# Mutating a nanobody against a KTSC domain-containing protein

The target is a KTSC domain-containing protein from Methyloligella.

Target sequence: MPYVNSGSIVYVEHDAKRSTMEITFRDVGTFTFHGVSEEVYLAFLDAPSQGRFYSDHIRQNYPSTFAGSVIEPMRSVPVFAS

Starting nanobody, numbered sequentially along the chain: QVQLVESGGGLVQAGGTLKLSCAASGSTSSIGYMAWYRQAPGKQRELVASILRSGNTYYADSVKGRFTISKDNAENTLYLRMNSLKPEDTAVYYCKAKSLRGKRVYEYWGQGTQVTVSS

A model of the two together, with the target as the first chain:
């Protein structure tokens, strides 16, 4: 869960076979989020604020890896539950 | 290829209700994401609401609680029910669909339908 003041996402890639989403943060590095469906990735690409989408729907809902370490989400809630 | 055709726009008084439809045809099984956008004169096109293949939905803050997006999978039709309409909702509303094949994102747009909300 990187903390970087505003405007920090500089690259995103999705791997459908592995159900992974790589997010690169400026001055931090790349996190690989696991269990991320392609439809969540497509929604991220269209979000009016990708940083807000990350904070609201990715960071706390999917486990990630960074520099070989596993980072567990802080809560488990359905992404895009209405 | 996917084709999108919107309908249901029109003139309505403030406080009124409209329901927009977007009929999808072609290779619709590959669609993982559908959305409504709108563009008012002199403004940039903005996301209004989206719905995932799973049924999960997302709304712009300006329309939360007033608009409802839904999809009829049997008819491949996307809907937007707009309640409590305001003059600032006046815009051309566009249907959008996206699919992902490999690492390539494909986008499809409808022609748009005009919504005019009078005060």
């Amino acid at each position: 869960m990187p903390y970087v003041n505003s405007g920090s996402i500089v690259y995103v890639e999705h791997d459908a076979k592995r159900s992974t989403m790589e997010i690169t943060f400026r001055d931090v590095g790349t996190f690989t989020f696991h269990g991320v469906s392609e439809e969540v990735y497509l929604a991220f690409l269209d979000a009016p604020s990708q940083g807000r989408f990350y904070s609201d729907h990715i960071r706390q809902n999917y486990p990630s890896t960074f520099a070989g370490s596993v980072i567990e989400p802080m809560r488990s809630v359905p992404v895009f539950a209405s | 290829q996917v084709q999108l055709v919107e309908s249901g726009g029109g003139l309505v008084q403030a406080g009124g209700t409209l329901k927009l439809s977007c009929a999808a045809s072609g290779s619709t099984s590959s669609i993982g994401y559908m959305a409504w956008y709108r563009q008012a004169p002199g403004k940039q096109r903005e996301l209004v609401a989206s719905i995932l293949r799973s049924g999960n939905t997302y709304y712009a803050d300006s329309v939360k609680g007033r608009f409802t997006i839904s999809k009829d999978n049997a008819e491949n039709t996307l809907y937007l029910r707009m309640n409590s309409l305001k003059p600032e909702d006046t815009a051309v509303y566009y249907c959008k669909a996206k699919s992902l094949r490999g690492k390539r994102v494909y986008e499809y747009w409808g022609q748009g339908t005009q919504v005019t909300v009078s005060s």

All structures and changes in binding described here are predictions, not measurements.

## Mutant 1

Binder N56 and T57 in CDR2 make no steady target contact, while V105 in CDR3 rests on target L42. Is N56L/T57L/V105L predicted to weaken binding?

Yes. No reliable pose emerges, so the starting design remains the running best. Leucine may crowd target L42, but any of the three mutations could be responsible.

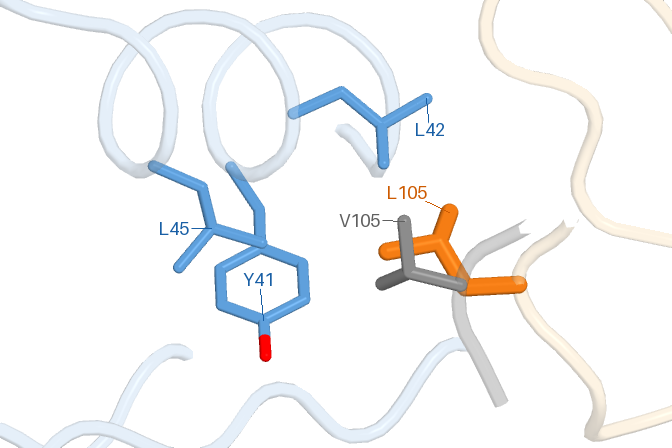
V105L overlaid on the earlier pose near target Y41, L42 and L45, with the old side chain gray, the new orange and target residues blue. The close-ups each come from a single predicted structure, whose polar contacts are dashed; a bond that most other predictions lack is treated as absent in the text.

## Mutant 2

In CDR1, binder Y33 lies against target L42, A43 and D46, hydrogen-bonding to D46. S54 hydrogen-bonds to target E39, while K96 and K103 form salt bridges with target D46 and E13. Is Y33W/S54R/K96R/K103R predicted to be better, worse or a tie?

Worse, with no dependable placement. All four side chains grow, which may disturb the short-range geometry of these polar contacts.

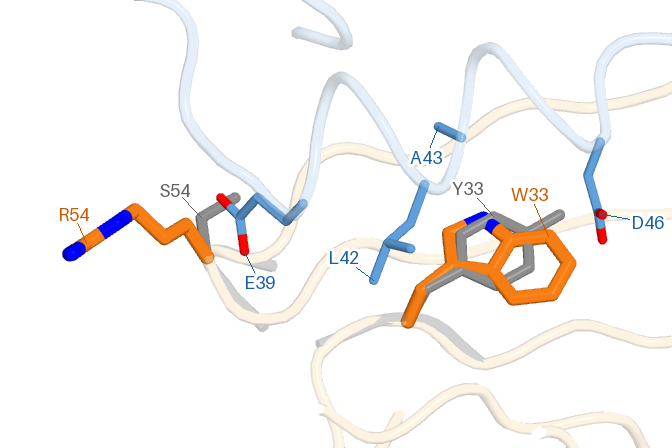
Y33W and S54R overlaid on the earlier pose near target E39, L42, A43 and D46.

## Mutant 3

Y33R/L52Q/R53S/T57L replaces that tyrosine and three CDR2 residues. Binder L52 packs against target E39 and V40, R53 makes a backbone hydrogen bond to E39, and T57 has no steady partner. Does predicted binding improve?

No, it regresses, and the pose is uncertain. Arginine and glutamine may be too polar for the surface that Y33 and L52 cover.

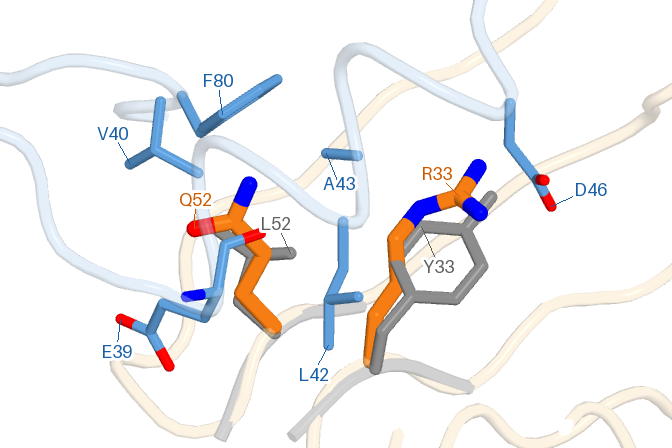
Y33R and L52Q overlaid on the earlier pose near target E39, V40, A43 and D46.

## Mutant 4

In CDR3, binder L100 touches target E38 and Y41, K103 pairs with target E13, and E107 sits near the like-charged target D46. N56 has no steady contact. Should N56D/L100Q/K103E/E107Y bind more weakly?

Yes, weaker binding is predicted, without a settled pose. Facing target E13 with another acid could outweigh any relief near D46, though that mutation is not isolated.

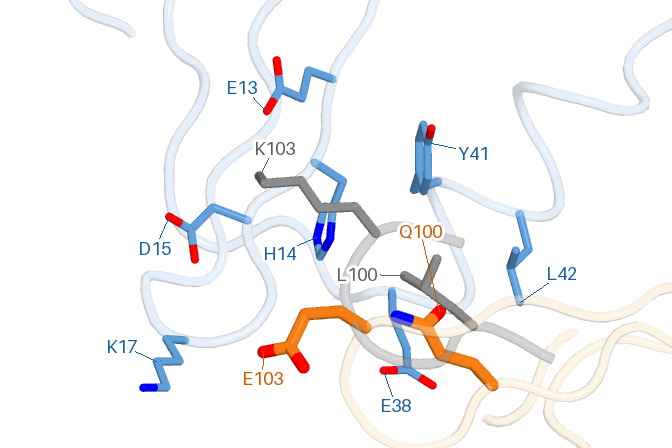
L100Q and K103E overlaid on the earlier pose near target E13, H14, E38 and Y41.

## Mutant 5

Y33D alone replaces the binder ring covering helical target residues L42, A43 and D46. Is the prediction better, worse or a tie?

Worse, and the model cannot place the binder with confidence. Aspartate probably gives up the ring's packing while bringing negative charge toward target D46.

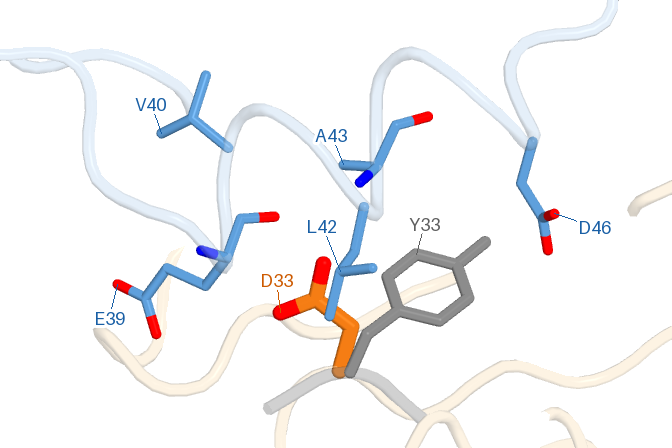
Y33D overlaid on the earlier pose near target L42, A43 and D46.

## Mutant 6

Binder G32 in CDR1 grazes target E39 and L42. L52 contacts target E39 and V40, and L100 contacts target E38 and Y41. Is G32H/L52Y/L100V a predicted improvement?

No, a regression, with no trustworthy pose. Two new rings may crowd the target helix, and the shorter valine may lose reach.

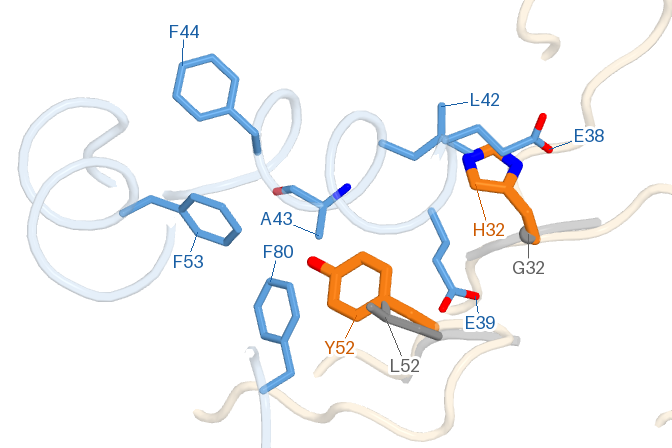
L52Y and G32H overlaid on the earlier pose near target E38, E39, L42 and A43.

## Mutant 7

Y33R/L52I/S54L alters the binder's tyrosine at target D46, its leucine at target V40 and its serine at target E39. Is weaker binding expected?

Yes, and the binding mode is unresolved. Although arginine could pair with an acid, charge may not make up for losing the ring and the serine hydroxyl.

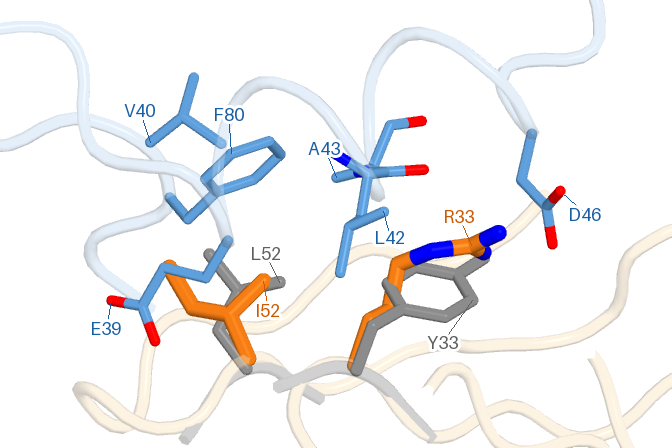
Y33R and L52I overlaid on the earlier pose near target E39, V40, L42 and D46.

## Mutant 8

L52Y changes only the binder leucine lying on target E39 and V40. Is it computed to be better, worse or a tie?

Worse, with no convincing pose. This mutation is enough by itself to hurt the prediction, suggesting that the site suits a compact aliphatic side chain better than a long ring.

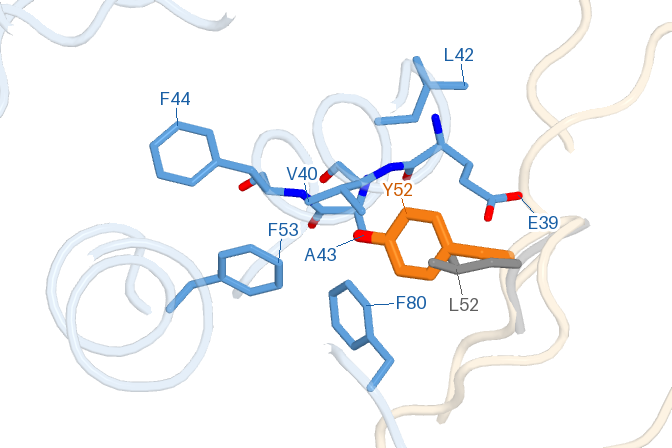
L52Y overlaid on the earlier pose near target E39, V40, A43 and F44.

## Mutant 9

Binder Y33, L52 and S54 together contact the target helix from E39 to D46. Does Y33H/L52F/S54A improve predicted binding?

No, it regresses, and placement is unreliable. Phenylalanine may share tyrosine's poor fit at 52, while the other mutations remove two hydrogen-bonding hydroxyls.

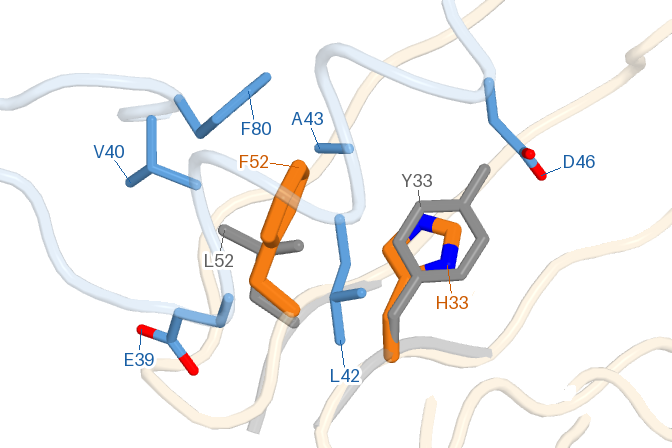
L52F and Y33H overlaid on the earlier pose near target E39, V40, L42 and D46.

## Mutant 10

Binder K98 in CDR3 packs against target L42 and D46, hydrogen-bonds to the L42 backbone and forms a salt bridge with D46. Does K98M weaken predicted binding?

No, it strengthens it greatly and becomes the running best. M98 keeps the packing without the polar bonds. Binder Y37 and K96 now pack against target D46 too, although K103 loses its packing on target E13. Methionine probably fills this space without the cost of partly burying a charge, while K96 still pairs with the acid.

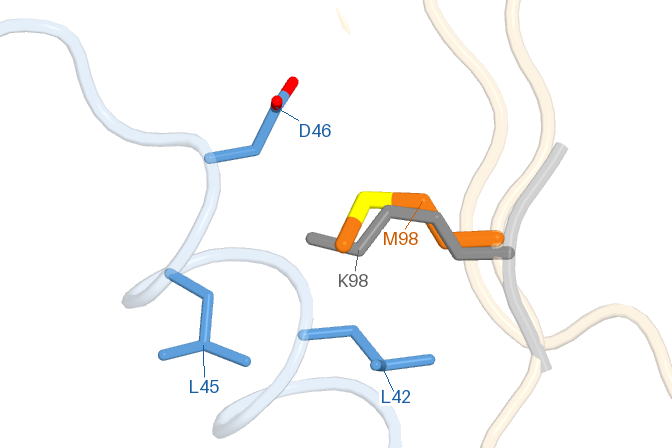
K98M beside target L42, L45 and D46.

## Mutant 11

Binder R53 has a backbone hydrogen bond to target E39. S99 in CDR3 brushes target L42, and V105 packs against it. Is R53V/S99A/V105L predicted to be better, worse or a tie against the running best?

Far worse, with no credible pose. V105L has now appeared in two losing mutants, but never alone, so crowding at target L42 is only a possibility.

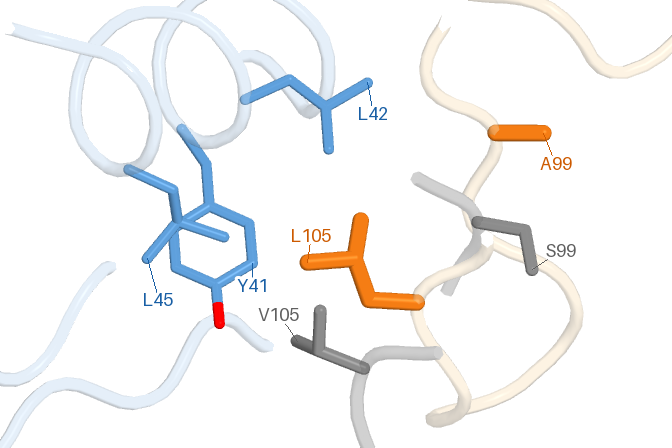
V105L and S99A near target Y41, L42 and L45.

## Mutant 12

Binder G32 and S99 skim target L42, while L52 and R53 engage target E39. Is G32K/L52A/R53S/S99P expected to improve binding?

No, it is a large predicted regression, and the pose is in doubt. Alanine may leave a gap at target V40, and proline may distort CDR3.

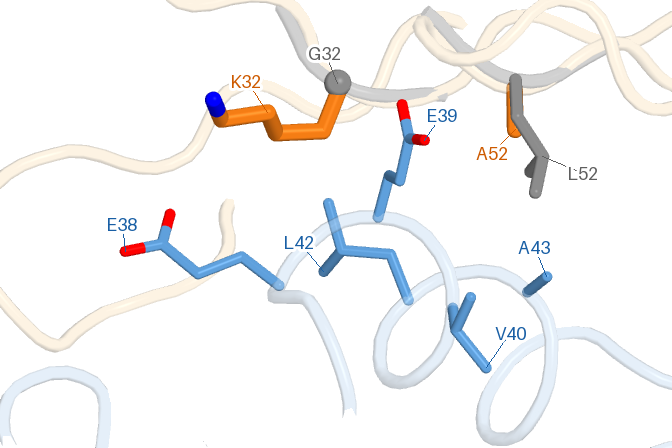
L52A and G32K overlaid on the earlier pose near target E38, E39, V40 and L42.

## Mutant 13

In CDR3, binder R101 and G102 have no steady target contact, and K103 forms a salt bridge with E13 on a target strand. Does R101I/G102D/K103R make a weaker predicted binder?

Yes. I101 and D102 find no partner, and R103 only grazes target H14. Losing the salt bridge is a plausible cause, whether through the arginine itself or a shift in the loop.

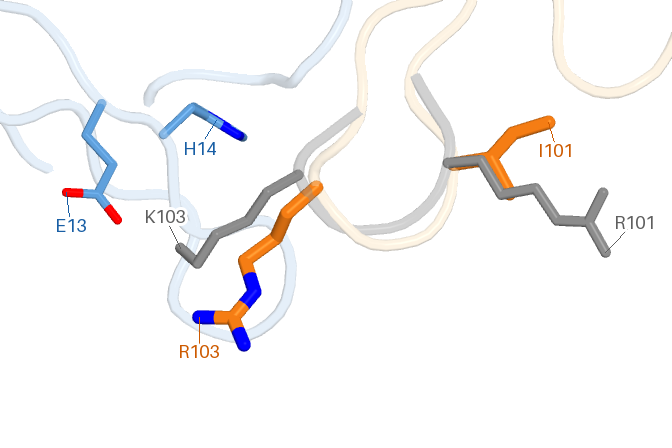
K103R and R101I near target E13 and H14.

## Mutant 14

G32M adds a side chain where binder glycine scarcely reaches target E39 and L42. Is the prediction better, worse or a tie?

About a tie, so the running best stays. M32 packs against target E38, E39 and L42, and binder R53 trades its backbone hydrogen bond to E39 for a salt bridge. The added contact may be offset by the cost of immobilizing a flexible side chain.

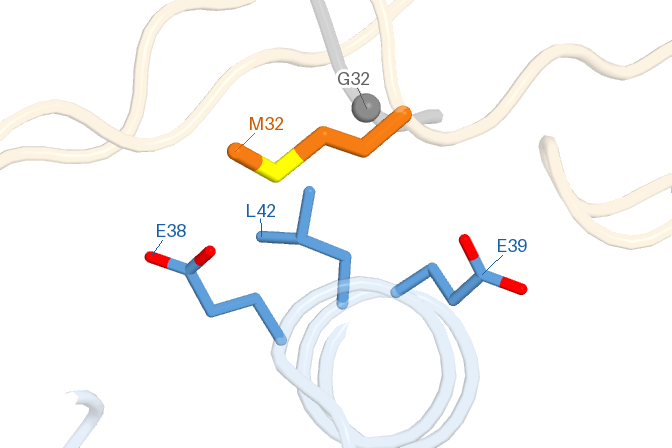
G32M beside target E38, E39 and L42.

## Mutant 15

Binder Y33 and K96 both pack against target D46, adding a hydrogen bond and a salt bridge respectively. L52 covers target E39 and V40. Does Y33L/L52T/K96A improve predicted binding?

No, it regresses sharply, with no reliable pose. With methionine already at 98, target D46 is probably left with too few polar partners.

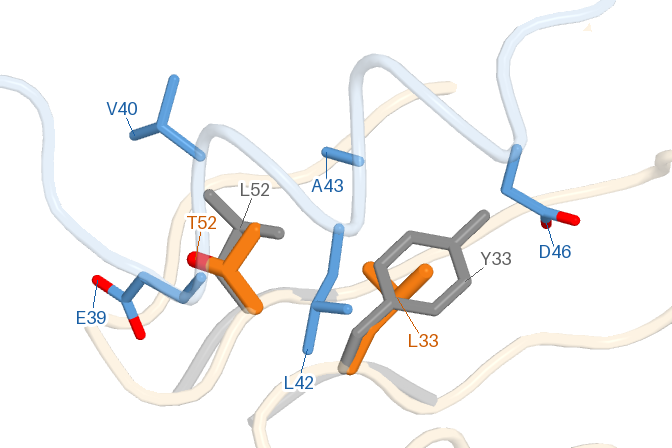
Y33L and L52T overlaid on the earlier pose near target E39, V40, L42 and D46.

## Mutant 16

Binder G32 lightly touches target E39 and L42, R53 hydrogen-bonds through the backbone to E39, and Y59 in CDR2 has no steady contact. Is G32P/R53K/Y59F predicted to bind more weakly?

No, more strongly, and all three mutations enter the running best. P32 packs against target E38, E39 and L42, K53 rests on E39, and F59 stays clear. Proline may add packing while stiffening CDR1, though this mutant cannot apportion the credit.

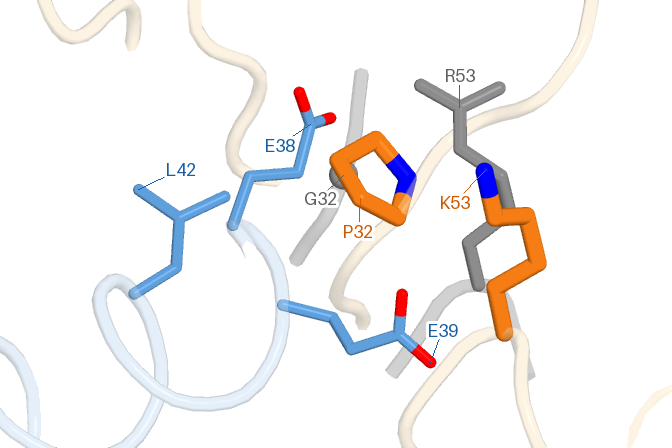
G32P and R53K beside target E38, E39 and L42.

## Mutant 17

In the running best, binder Y58 in CDR2 lies against target F53 and H57, and S99 grazes target L42. S30 and F59 make no steady contact. Is S30T/Y58F/F59Y/S99T predicted to be better, worse or a tie?

Better. This becomes the running best, with tyrosine restored at 59. The four positions keep the same contacts, so those do not explain the gain. The aromatic patch at target F53 may prefer a ring without a hydroxyl.

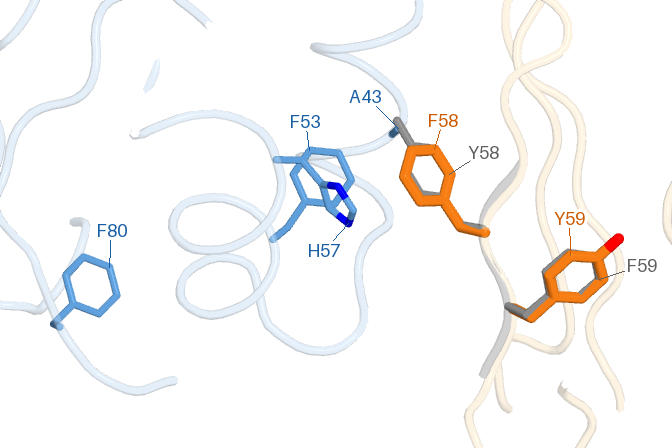
Y58F and F59Y near target A43, F53, H57 and F80.

## Mutant 18

Binder P32 packs against target E38, E39 and L42, and F58 against target F53 and H57. K53 and T99 only brush target E39 and L42 respectively. Is P32I/K53R/F58Y/T99I a predicted improvement?

No, a large regression, without a settled pose. Two mutations restore starting residues, while the isoleucines may crowd target L42 or loosen CDR1. Their effects cannot be separated.

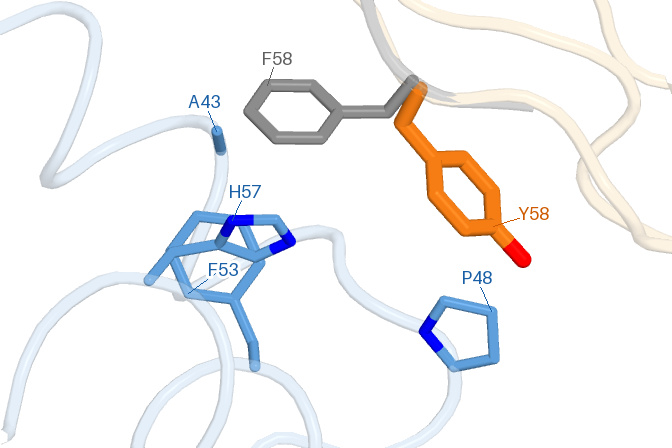
F58Y overlaid on the earlier pose near target A43, P48, F53 and H57.

## Mutant 19

P32G removes only the binder proline nestled against target E38, E39 and L42. Is binding predicted to weaken?

Yes, greatly, so the running best stands. G32 hardly reaches target E39 and L42, and binder K103 loses a hydrogen bond to the target H14 backbone. New hydrogen bonds from binder K53 and S54 to target E39 do not compensate. Proline clearly matters in this modelled design. Since methionine earlier reached the same residues and only tied with glycine, rigidity probably counts alongside packing.

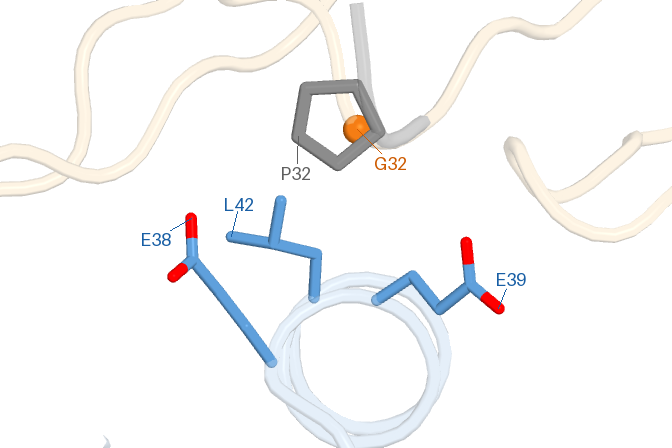
P32G beside target E38, E39 and L42.

## The best design overall

Mutant 17 carries S30T/G32P/R53K/Y58F/K98M/S99T. It is predicted to bind far better than the starting design, with a confidently modelled interface.

Final sequence: QVQLVESGGGLVQAGGTLKLSCAASGSTSTIPYMAWYRQAPGKQRELVASILKSGNTFYADSVKGRFTISKDNAENTLYLRMNSLKPEDTAVYYCKAMTLRGKRVYEYWGQGTQVTVSS

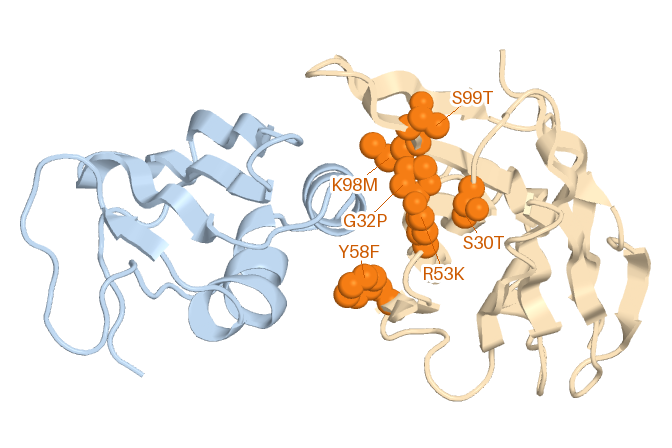
The final complex, with the target pale blue, the binder pale orange and side chains that differ from the start as orange spheres.

## What this target wants from a binder

The predictions favor close packing along the target helix from E38 to D46. The best-supported choices are an uncharged methionine at binder 98, against target L42 and D46, and a rigid proline at binder 32, against target E38, E39 and L42. Binder L52, L100 and V105 add aliphatic contacts with target V40, Y41 and L42 respectively.

Target D46 appears to need polar partners: binder Y33 and framework Y37 offer hydroxyls, and K96 offers charge. Further out, the model pairs binder K103 with target E13 and framework D61 with target R52, and lays framework L47 on target P48. Binder F58 covers target F53 and H57, though its advantage over tyrosine is not isolated.

The predictions argue against aspartate at binder 33, tyrosine at 52, glycine in place of P32 and lysine in place of M98. Every mutant altering Y33, L52, K96 or K103 fares worse, although most carry several mutations. Extra hydrogen bonds or salt bridges do not by themselves make a better predicted binder.